The target is the regulatory chain of aspartate carbamoyltransferase, an enzyme of pyrimidine biosynthesis. The binding site takes in an exposed strand, a neighboring helix and the loops around them.

Target sequence: MATEKKEKEGEMRVKKIENGAVIDHVNAGKAPAVLKLLGIDSTFPGTVSILMNIPSAKFGLKDIIKIEGKVMAGNEINRIALVSPHATVNIVKDYSVVKKHAVKLPEKLEGVIACPNAICISNREGVPRLRVEQQSPLKVRCEYCERVFTEEQLA

The binder is a 93-residue miniprotein, and its starting design is the first lead.

Starting sequence: GKKKKKKYYLIIFTLPMKPGKASIRIFLFPSPDGEYDEYFEIIIEDGKVKFKKKKKRKLPPLSRRSRRQYRDLQRFIRSILKKKKKKKKRRRR

Predicted structure:
Amino acid sequence: MATEKKEKEGEMRVKKIENGAVIDHVNAGKAPAVLKLLGIDSTFPGTVSILMNIPSAKFGLKDIIKIEGKVMAGNEINRIALVSPHATVNIVKDYSVVKKHAVKLPEKLEGVIACPNAICISNREGVPRLRVEQQSPLKVRCEYCERVFTEEQLA
Amino acid sequence: GKKKKKKYYLIIFTLPMKPGKASIRIFLFPSPDGEYDEYFEIIIEDGKVKFKKKKKRKLPPLSRRSRRQYRDLQRFIRSILKKKKKKKKRRRR
């Protein structure tokens, strides 16, 4: 309740969007990386807002991204999971959320992230190969050193 | 022991409808007054940074984590606000 009130106060510092996308539950500090994945650059005609370090009951802090006029493709939504596997993409029309998508990591992560084990052979040679064993809480196994890592260890 | 009040910086970046311009607002939350204290505003235009400070009281320096986040965000904003570079012709010399 108190965290929810603080969350709402933070969100009120940025005006609501009429049409576009709101990406919620982005890992704190990762909002710029998500925008980069979405290819947002100086040619984008809409207003883009990033809110960083908003209180979250689940994670302590989160980021939110609001993108006016952004039409989200399915493949873009899934790529967000590479940076923020717990994010939700809210499609907004006429100031109302009309559709929600929870992002989901693909089962196999080949060439996408490096193994967090610094002495793993894959960090010296070859292409990293990791497999998602569990989405929530996130557990990822490296196919080379066979260690299992949590979301915090992959960050 | 005394309960410690968690303090953190809410950072808001907006890129308005006008390309090449952005602003960053930094607020301390929670505020003693129950509102966010807007700490300062940075205007970034065509790769130039202008600082516009707005603060109600002196606050301690940003933590290493917060400074890193701020610098990363500045770098990112500059990269997206830059116009597409002209193809660089190799000049004959």

The binder's first strand pairs with the target strand running from Gly46 to Asn53, while its helix lies over the target's Pro32, Leu35 and Met52. All structures and outcomes here are computed, not measured.

## Design 1

Problem: Does R25D+F29Y sacrifice predicted binding strength?

Solution: No, predicted strength is preserved, and the lead stays. Both mutations sit on the binder's second strand. Position 25 has no steady contact as arginine or aspartate, which may be why reversing its charge is tolerated. Phe29 rests against the target's Lys6 and Pro55, whereas Tyr29 only grazes Glu9, Gly10 and Arg13.

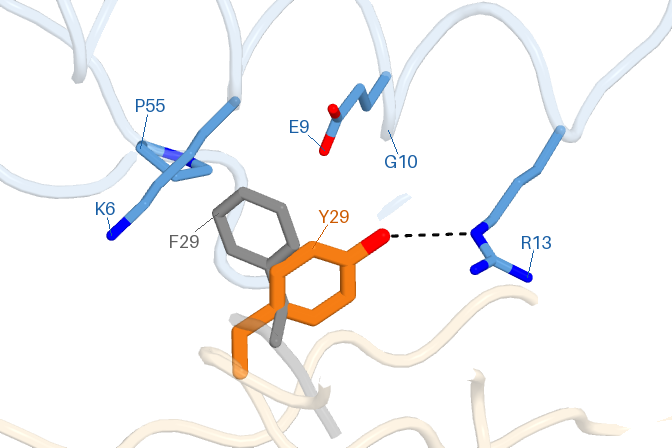
F29Y near the target's Lys6, Arg13 and Pro55, with the old side chain gray, the new one orange and target residues blue. In every panel, a dashed line is a polar contact in that particular model; the text counts only contacts that most of the models share.

## Design 2

Problem: True or false: with L10T+L15I+P16R+Y36P, the binder is predicted to bind less well than the current lead.

Solution: False; it is predicted to bind about as well, so the lead is unchanged. The pose shifts. Thr10 gives up leucine's packing against the target's Gly10 and Ile54, and Pro36 loses tyrosine's loop hydrogen bonds. Ile15 pairs its backbone with the target's Ile50 instead of Val48 and leans on Ile50 and Met52, while Arg16 makes only light contact. Gains and losses may cancel.

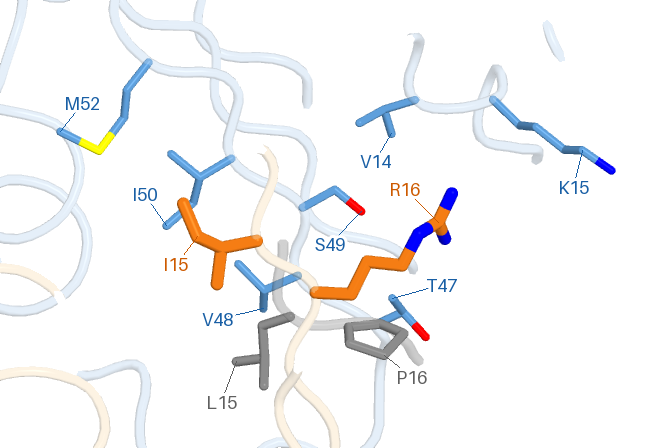
L15I and P16R by the target's Thr47, Val48, Ile50 and Met52, with the old binder laid onto the new pose.

## Design 3

Problem: Would swapping the current lead for F29Y+F76D+I80F+K82L improve our predicted hit?

Solution: No, it is a predicted setback, with no reliable pose. In the lead, the helix residue Phe76 covers the target's Pro32, Leu35 and Lys36, and Ile80 sits against Asp41. A charged aspartate on that largely greasy patch is a plausible culprit, though the other mutations may contribute.

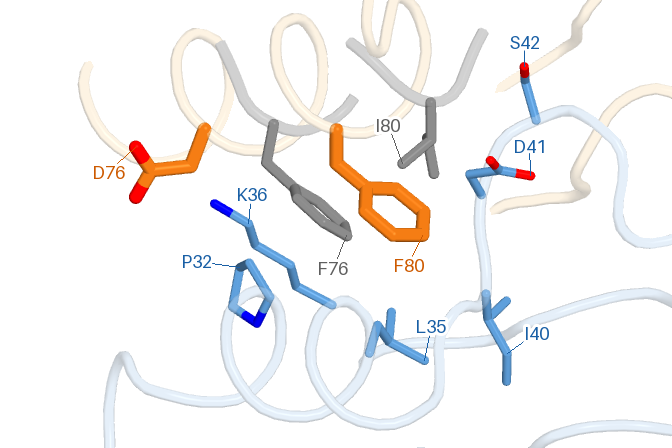
I80F and F76D near the target's Pro32, Leu35, Lys36 and Asp41.

## Design 4

Problem: In which direction does Y8W+L15M+M17L+F76E push predicted binding?

Solution: Downward, and the placement becomes uncertain. The lead's Tyr8 touches the target's Pro55 and Leu61, Leu15 pairs with Val48, and Met17 skims Pro45 to Thr47. Again an acid replaces the binder's Phe76, which hints that charge is unwelcome there without isolating the cause.

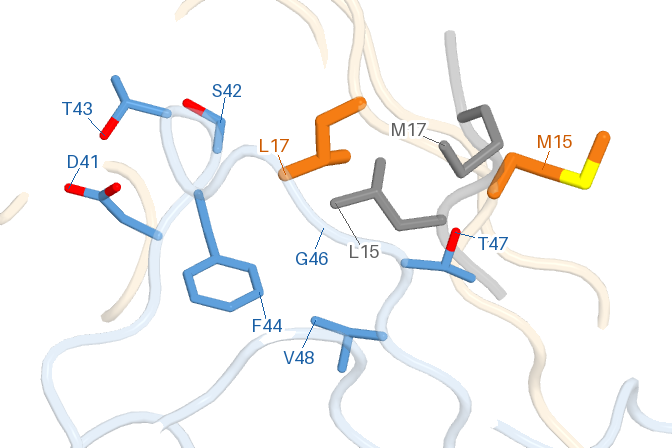
L15M and M17L beside the target's Phe44, Gly46, Thr47 and Val48.

## Design 5

Problem: If we make I12Q+M17L+G34K+F76Y, do we lose predicted affinity?

Solution: Yes, predicted affinity falls, and no dependable pose emerges. Glutamine puts a polar group where the lead's Ile12 nestles against the target's Arg13 and Val14. Tyrosine keeps the ring at binder position 76 but adds a hydroxyl. Either could disturb nonpolar packing, and the changes at the lightly engaged Met17 and Gly34 cannot be cleared.

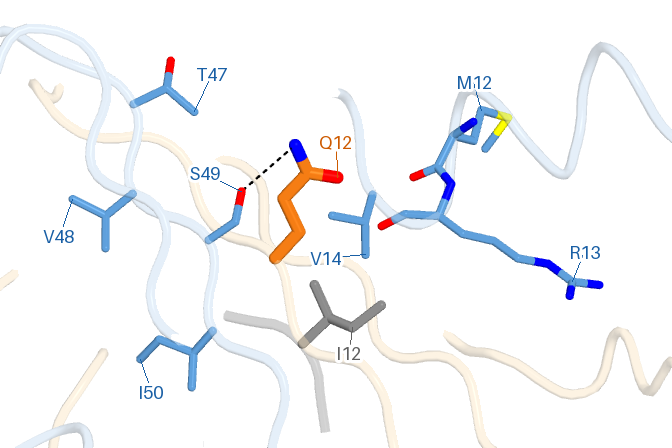
I12Q near the target's Arg13, Val14 and Ser49.

## Design 6

Problem: Would F13L+L73K hurt the binder's predicted grip?

Solution: Yes, binding is predicted to weaken, and the pose is unreliable. The lead's Phe13 meets the target's Ile50 through both backbone and side chain, and its helix residue Leu73 lies against Met52. Leucine at 13 stays hydrophobic, so the charged lysine facing methionine is the likelier problem, although neither is tested alone.

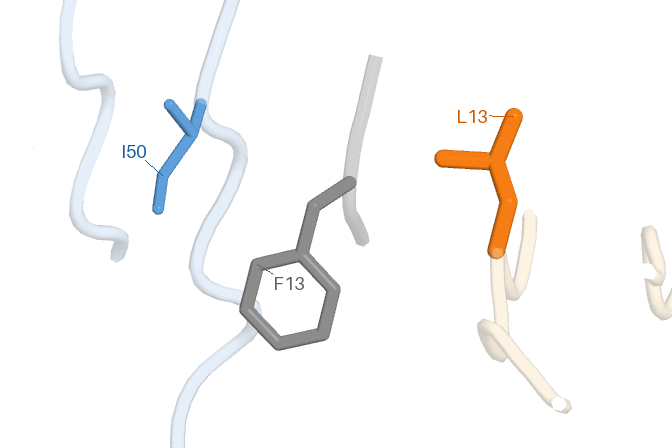
F13L beside the target's Ile50, with the variant laid onto the earlier design's pose.

## Design 7

Problem: Does I12W+F29R+R65Y+L81F sacrifice predicted binding strength?

Solution: No, it is predicted to stay about level, and the lead is kept. In a shifted pose, Trp12 only brushes the target's Val48 and Ser49, losing isoleucine's hold on Arg13 and Val14, and Arg29 finds no steady partner. On the binder's helix, Tyr65 stays peripheral while Phe81 settles against the target's Ser42, perhaps offsetting the losses.

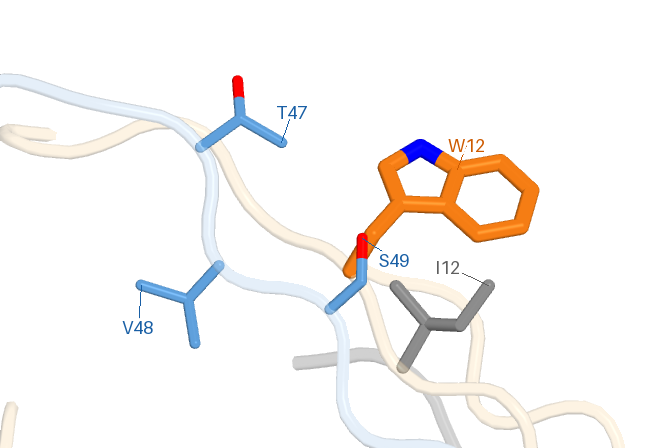
I12W by the target's Thr47, Val48 and Ser49, with the old binder laid onto the new pose.

## Design 8

Problem: True or false: with L10I+L15F+F29Y+I80V, the binder is predicted to bind less well than the current lead.

Solution: False; it is predicted to bind better and becomes the current lead. The pose shifts. Phe15 keeps the backbone pairing with the target's Val48 and adds hydrophobic contact with Leu35, Ile40 and Val48. Ile10 moves onto the target's Met12, Tyr29 retains Pro55, and Val80 still touches Asp41 but lacks the backbone bond to Ser42. The binder's Ile12 also gains the target's Met12 and Leu51. Better nonpolar packing may explain the gain, but no single mutation can claim it.

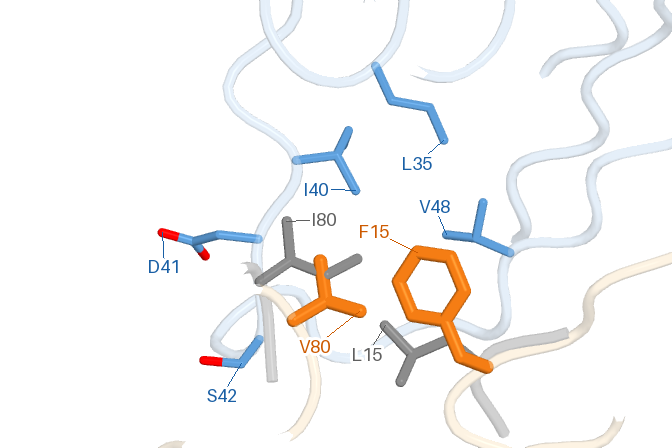
L15F and I80V near the target's Leu35, Ile40, Asp41 and Val48.

## Design 9

Problem: Would swapping the current lead for I10L+I12L+F13P+R65K improve our predicted hit?

Solution: No, it is a large predicted setback, with no trustworthy pose. The lead's Ile10 and Ile12 both contact the target's Met12, and Phe13 hydrogen-bonds to the backbone of Ile50. Proline has no amide hydrogen and fits strands poorly, so it probably disrupts that pairing. The other swaps are chemically milder.

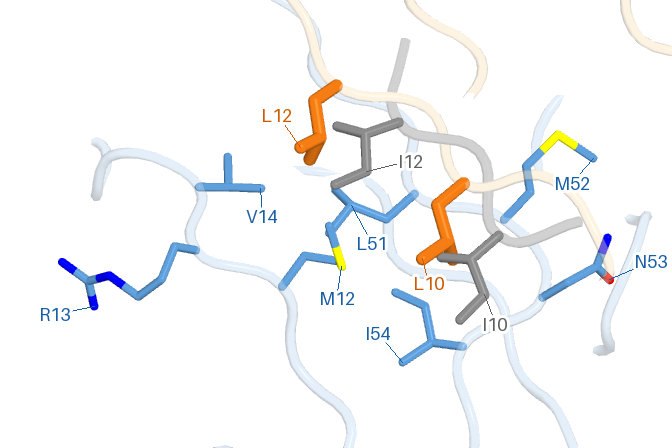
I12L and I10L near the target's Met12, Val14 and Leu51.

## Design 10

Problem: In which direction does V80N push predicted binding?

Solution: Sharply downward, and the pose can no longer be trusted. The binder's Val80, at the end of the helix, rests against the target's Asp41. Despite that charged neighbor, the position appears to need nonpolar packing, which both valine and isoleucine supply and asparagine does not.

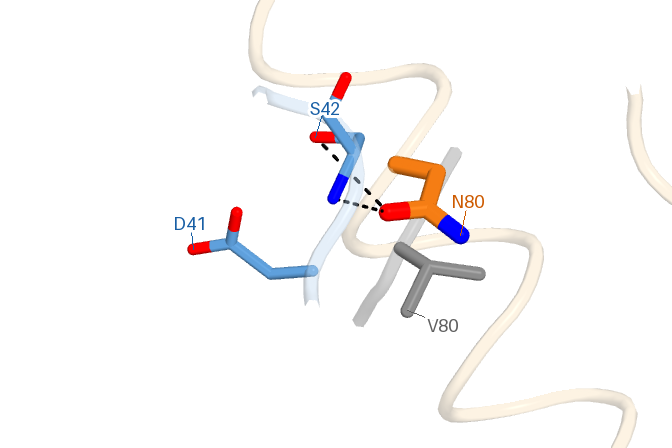
V80N beside the target's Asp41 and Ser42.

## Design 11

Problem: If we make K83D, do we lose predicted affinity?

Solution: Yes, predicted affinity falls. The lead's Lys83, in the loop after the helix, merely grazes the target's Ser42. Aspartate there brings a negative charge close to the target's Asp41, and repulsion is the likely cost. Farther off, the binder's Ile10 and Phe15 lose contact with the target's Met12 and Leu35, respectively.

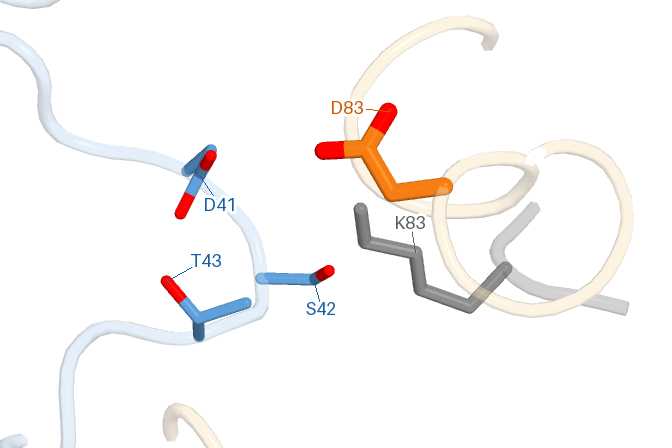
K83D near the target's Asp41, Ser42 and Thr43.

## Design 12

Problem: Would F13A+F15I hurt the binder's predicted grip?

Solution: No, the predicted grip improves, and this becomes the current lead. Both strand positions lose their aromatic packing, yet Ala13 and Ile15 keep their backbone bonds to the target's Ile50 and Val48. The binder's Met17 now reaches the target's Phe44, and its Gln69 reaches Met52. Smaller side chains may let the surfaces settle together, though the two effects cannot be separated.

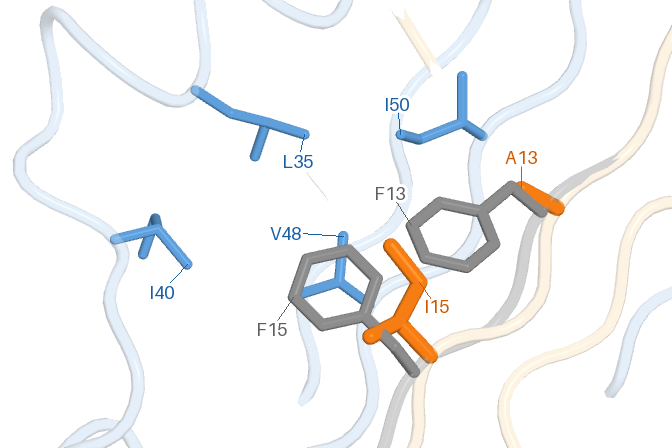
F15I and F13A by the target's Leu35, Ile40, Val48 and Ile50.

## Design 13

Problem: Does I10V+A13F+F27L+Y29F sacrifice predicted binding strength?

Solution: Yes, a great deal of predicted strength goes, along with any clear pose. The lead's Phe27 lies against the target's Met12, while Ile10 and Tyr29 make only glancing contacts. Shrinking Phe27 or restoring a ring at 13 might spoil the fit, but earlier leads carry Phe13, and the contacts do not settle the cause.

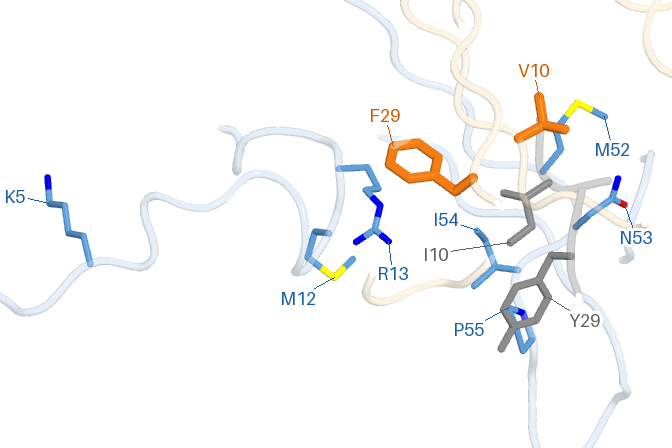
I10V and Y29F near the target's Met12, Arg13 and Pro55.

## Design 14

Problem: True or false: with Y8W+G34D+L73Y+K84R, the binder is predicted to bind less well than the current lead.

Solution: True, it is predicted to bind far less well, and its position is uncertain. The lead's Tyr8 and Leu73 contact the target's Leu61 and Met52, respectively, and larger rings may crowd either spot. The binder's Gly34 and Lys84 have little or no contact, though replacing glycine could strain its loop.

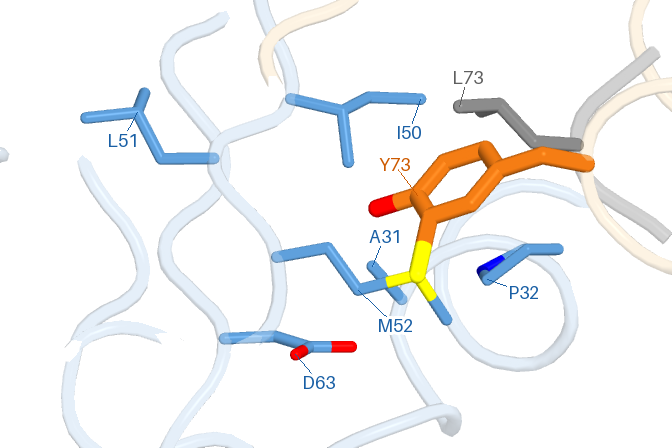
L73Y near the target's Pro32, Ile50 and Met52.

## Design 15

Problem: Would swapping the current lead for K18N improve our predicted hit?

Solution: No, it is a predicted setback. The binder's Lys18, on the first strand, lies against the target's Pro45, whereas Asn18 makes no steady contact. Lysine's long hydrocarbon stem probably provides reach that asparagine lacks. A new hydrogen bond from the binder's Tyr29 to the target's Arg13 evidently does not compensate.

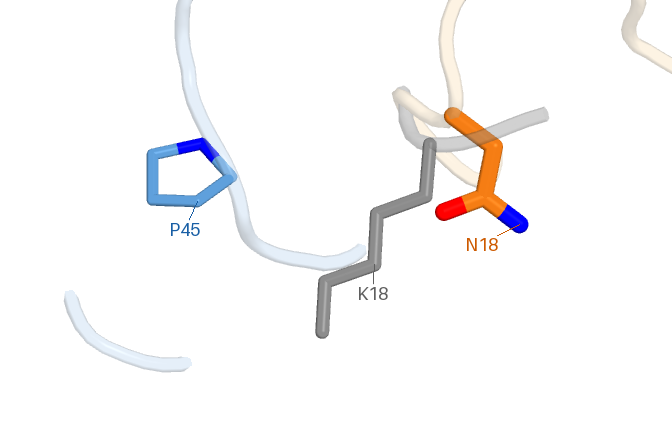
K18N beside the target's Pro45.

## Design 16

Problem: In which direction does P16R push predicted binding?

Solution: Upward, making this the current lead. The binder's Pro16 only skims the target's Thr47, while Arg16 lies against it and probably suits a strand better. The binder's Phe76 also gains the target's Ile40 and Ile50, and its Pro32 gains Pro55. P16R brought no net gain in design 2, so its benefit seems to depend on context.

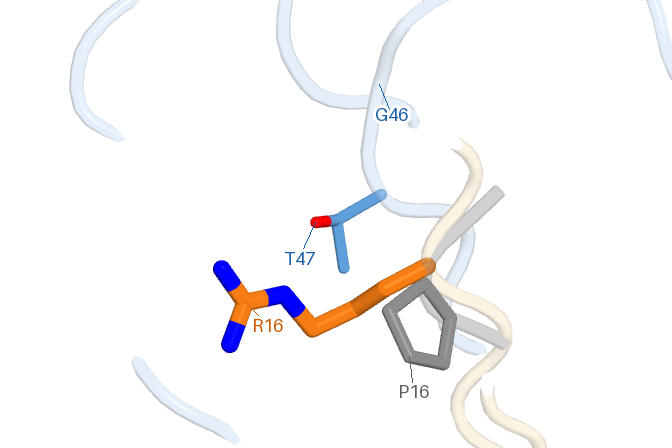
P16R beside the target's Gly46 and Thr47.

## The overall best design

Design 16 is the best overall, carrying L10I+F13A+L15I+P16R+F29Y+I80V relative to the start. It is predicted to bind far better than the starting design, with a confidently modelled interface.

Final sequence: GKKKKKKYYIIIATIRMKPGKASIRIFLYPSPDGEYDEYFEIIIEDGKVKFKKKKKRKLPPLSRRSRRQYRDLQRFIRSVLKKKKKKKKRRRR

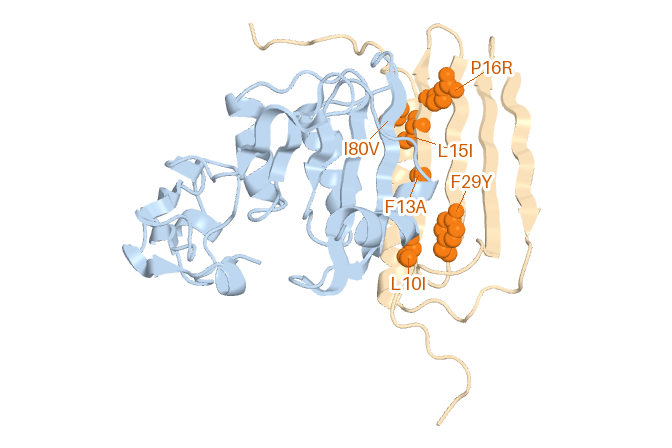
The whole final complex, with the target pale blue, the binder pale orange and side chains that differ from the start as orange spheres.

## What this target wants

The predictions favor an unbroken strand pairing, with binder positions 11, 13, 15 and 17 bonding to the backbone of the target's Met52, Ile50, Val48 and Gly46. Alanine at 13 with isoleucine at 15 suffices. The binder's Ile12 and Met17 add nonpolar contact with the target's Leu51 and Phe44, and long side chains at 16 and 18 are preferred near Thr47 and Pro45.

On the binder's helix, the predictions favor leucine at 73 against the target's Ile50 and Met52, phenylalanine at 76 over Pro32, Leu35, Ile40 and Ile50, and a branched nonpolar residue at 80 beside Asp41. The binder's Tyr9 and Gln69 hydrogen-bond to the target's Asn53, while its Tyr29 and the backbone of its Pro32 and Gly34 hold Arg13.

The clearest things to avoid are asparagine at binder position 18 or 80 and a negative charge at 83, near the target's Asp41. Proline at 13 and charged or hydroxyl-bearing replacements at 73 and 76 also look unfavorable, though they appear only alongside other mutations.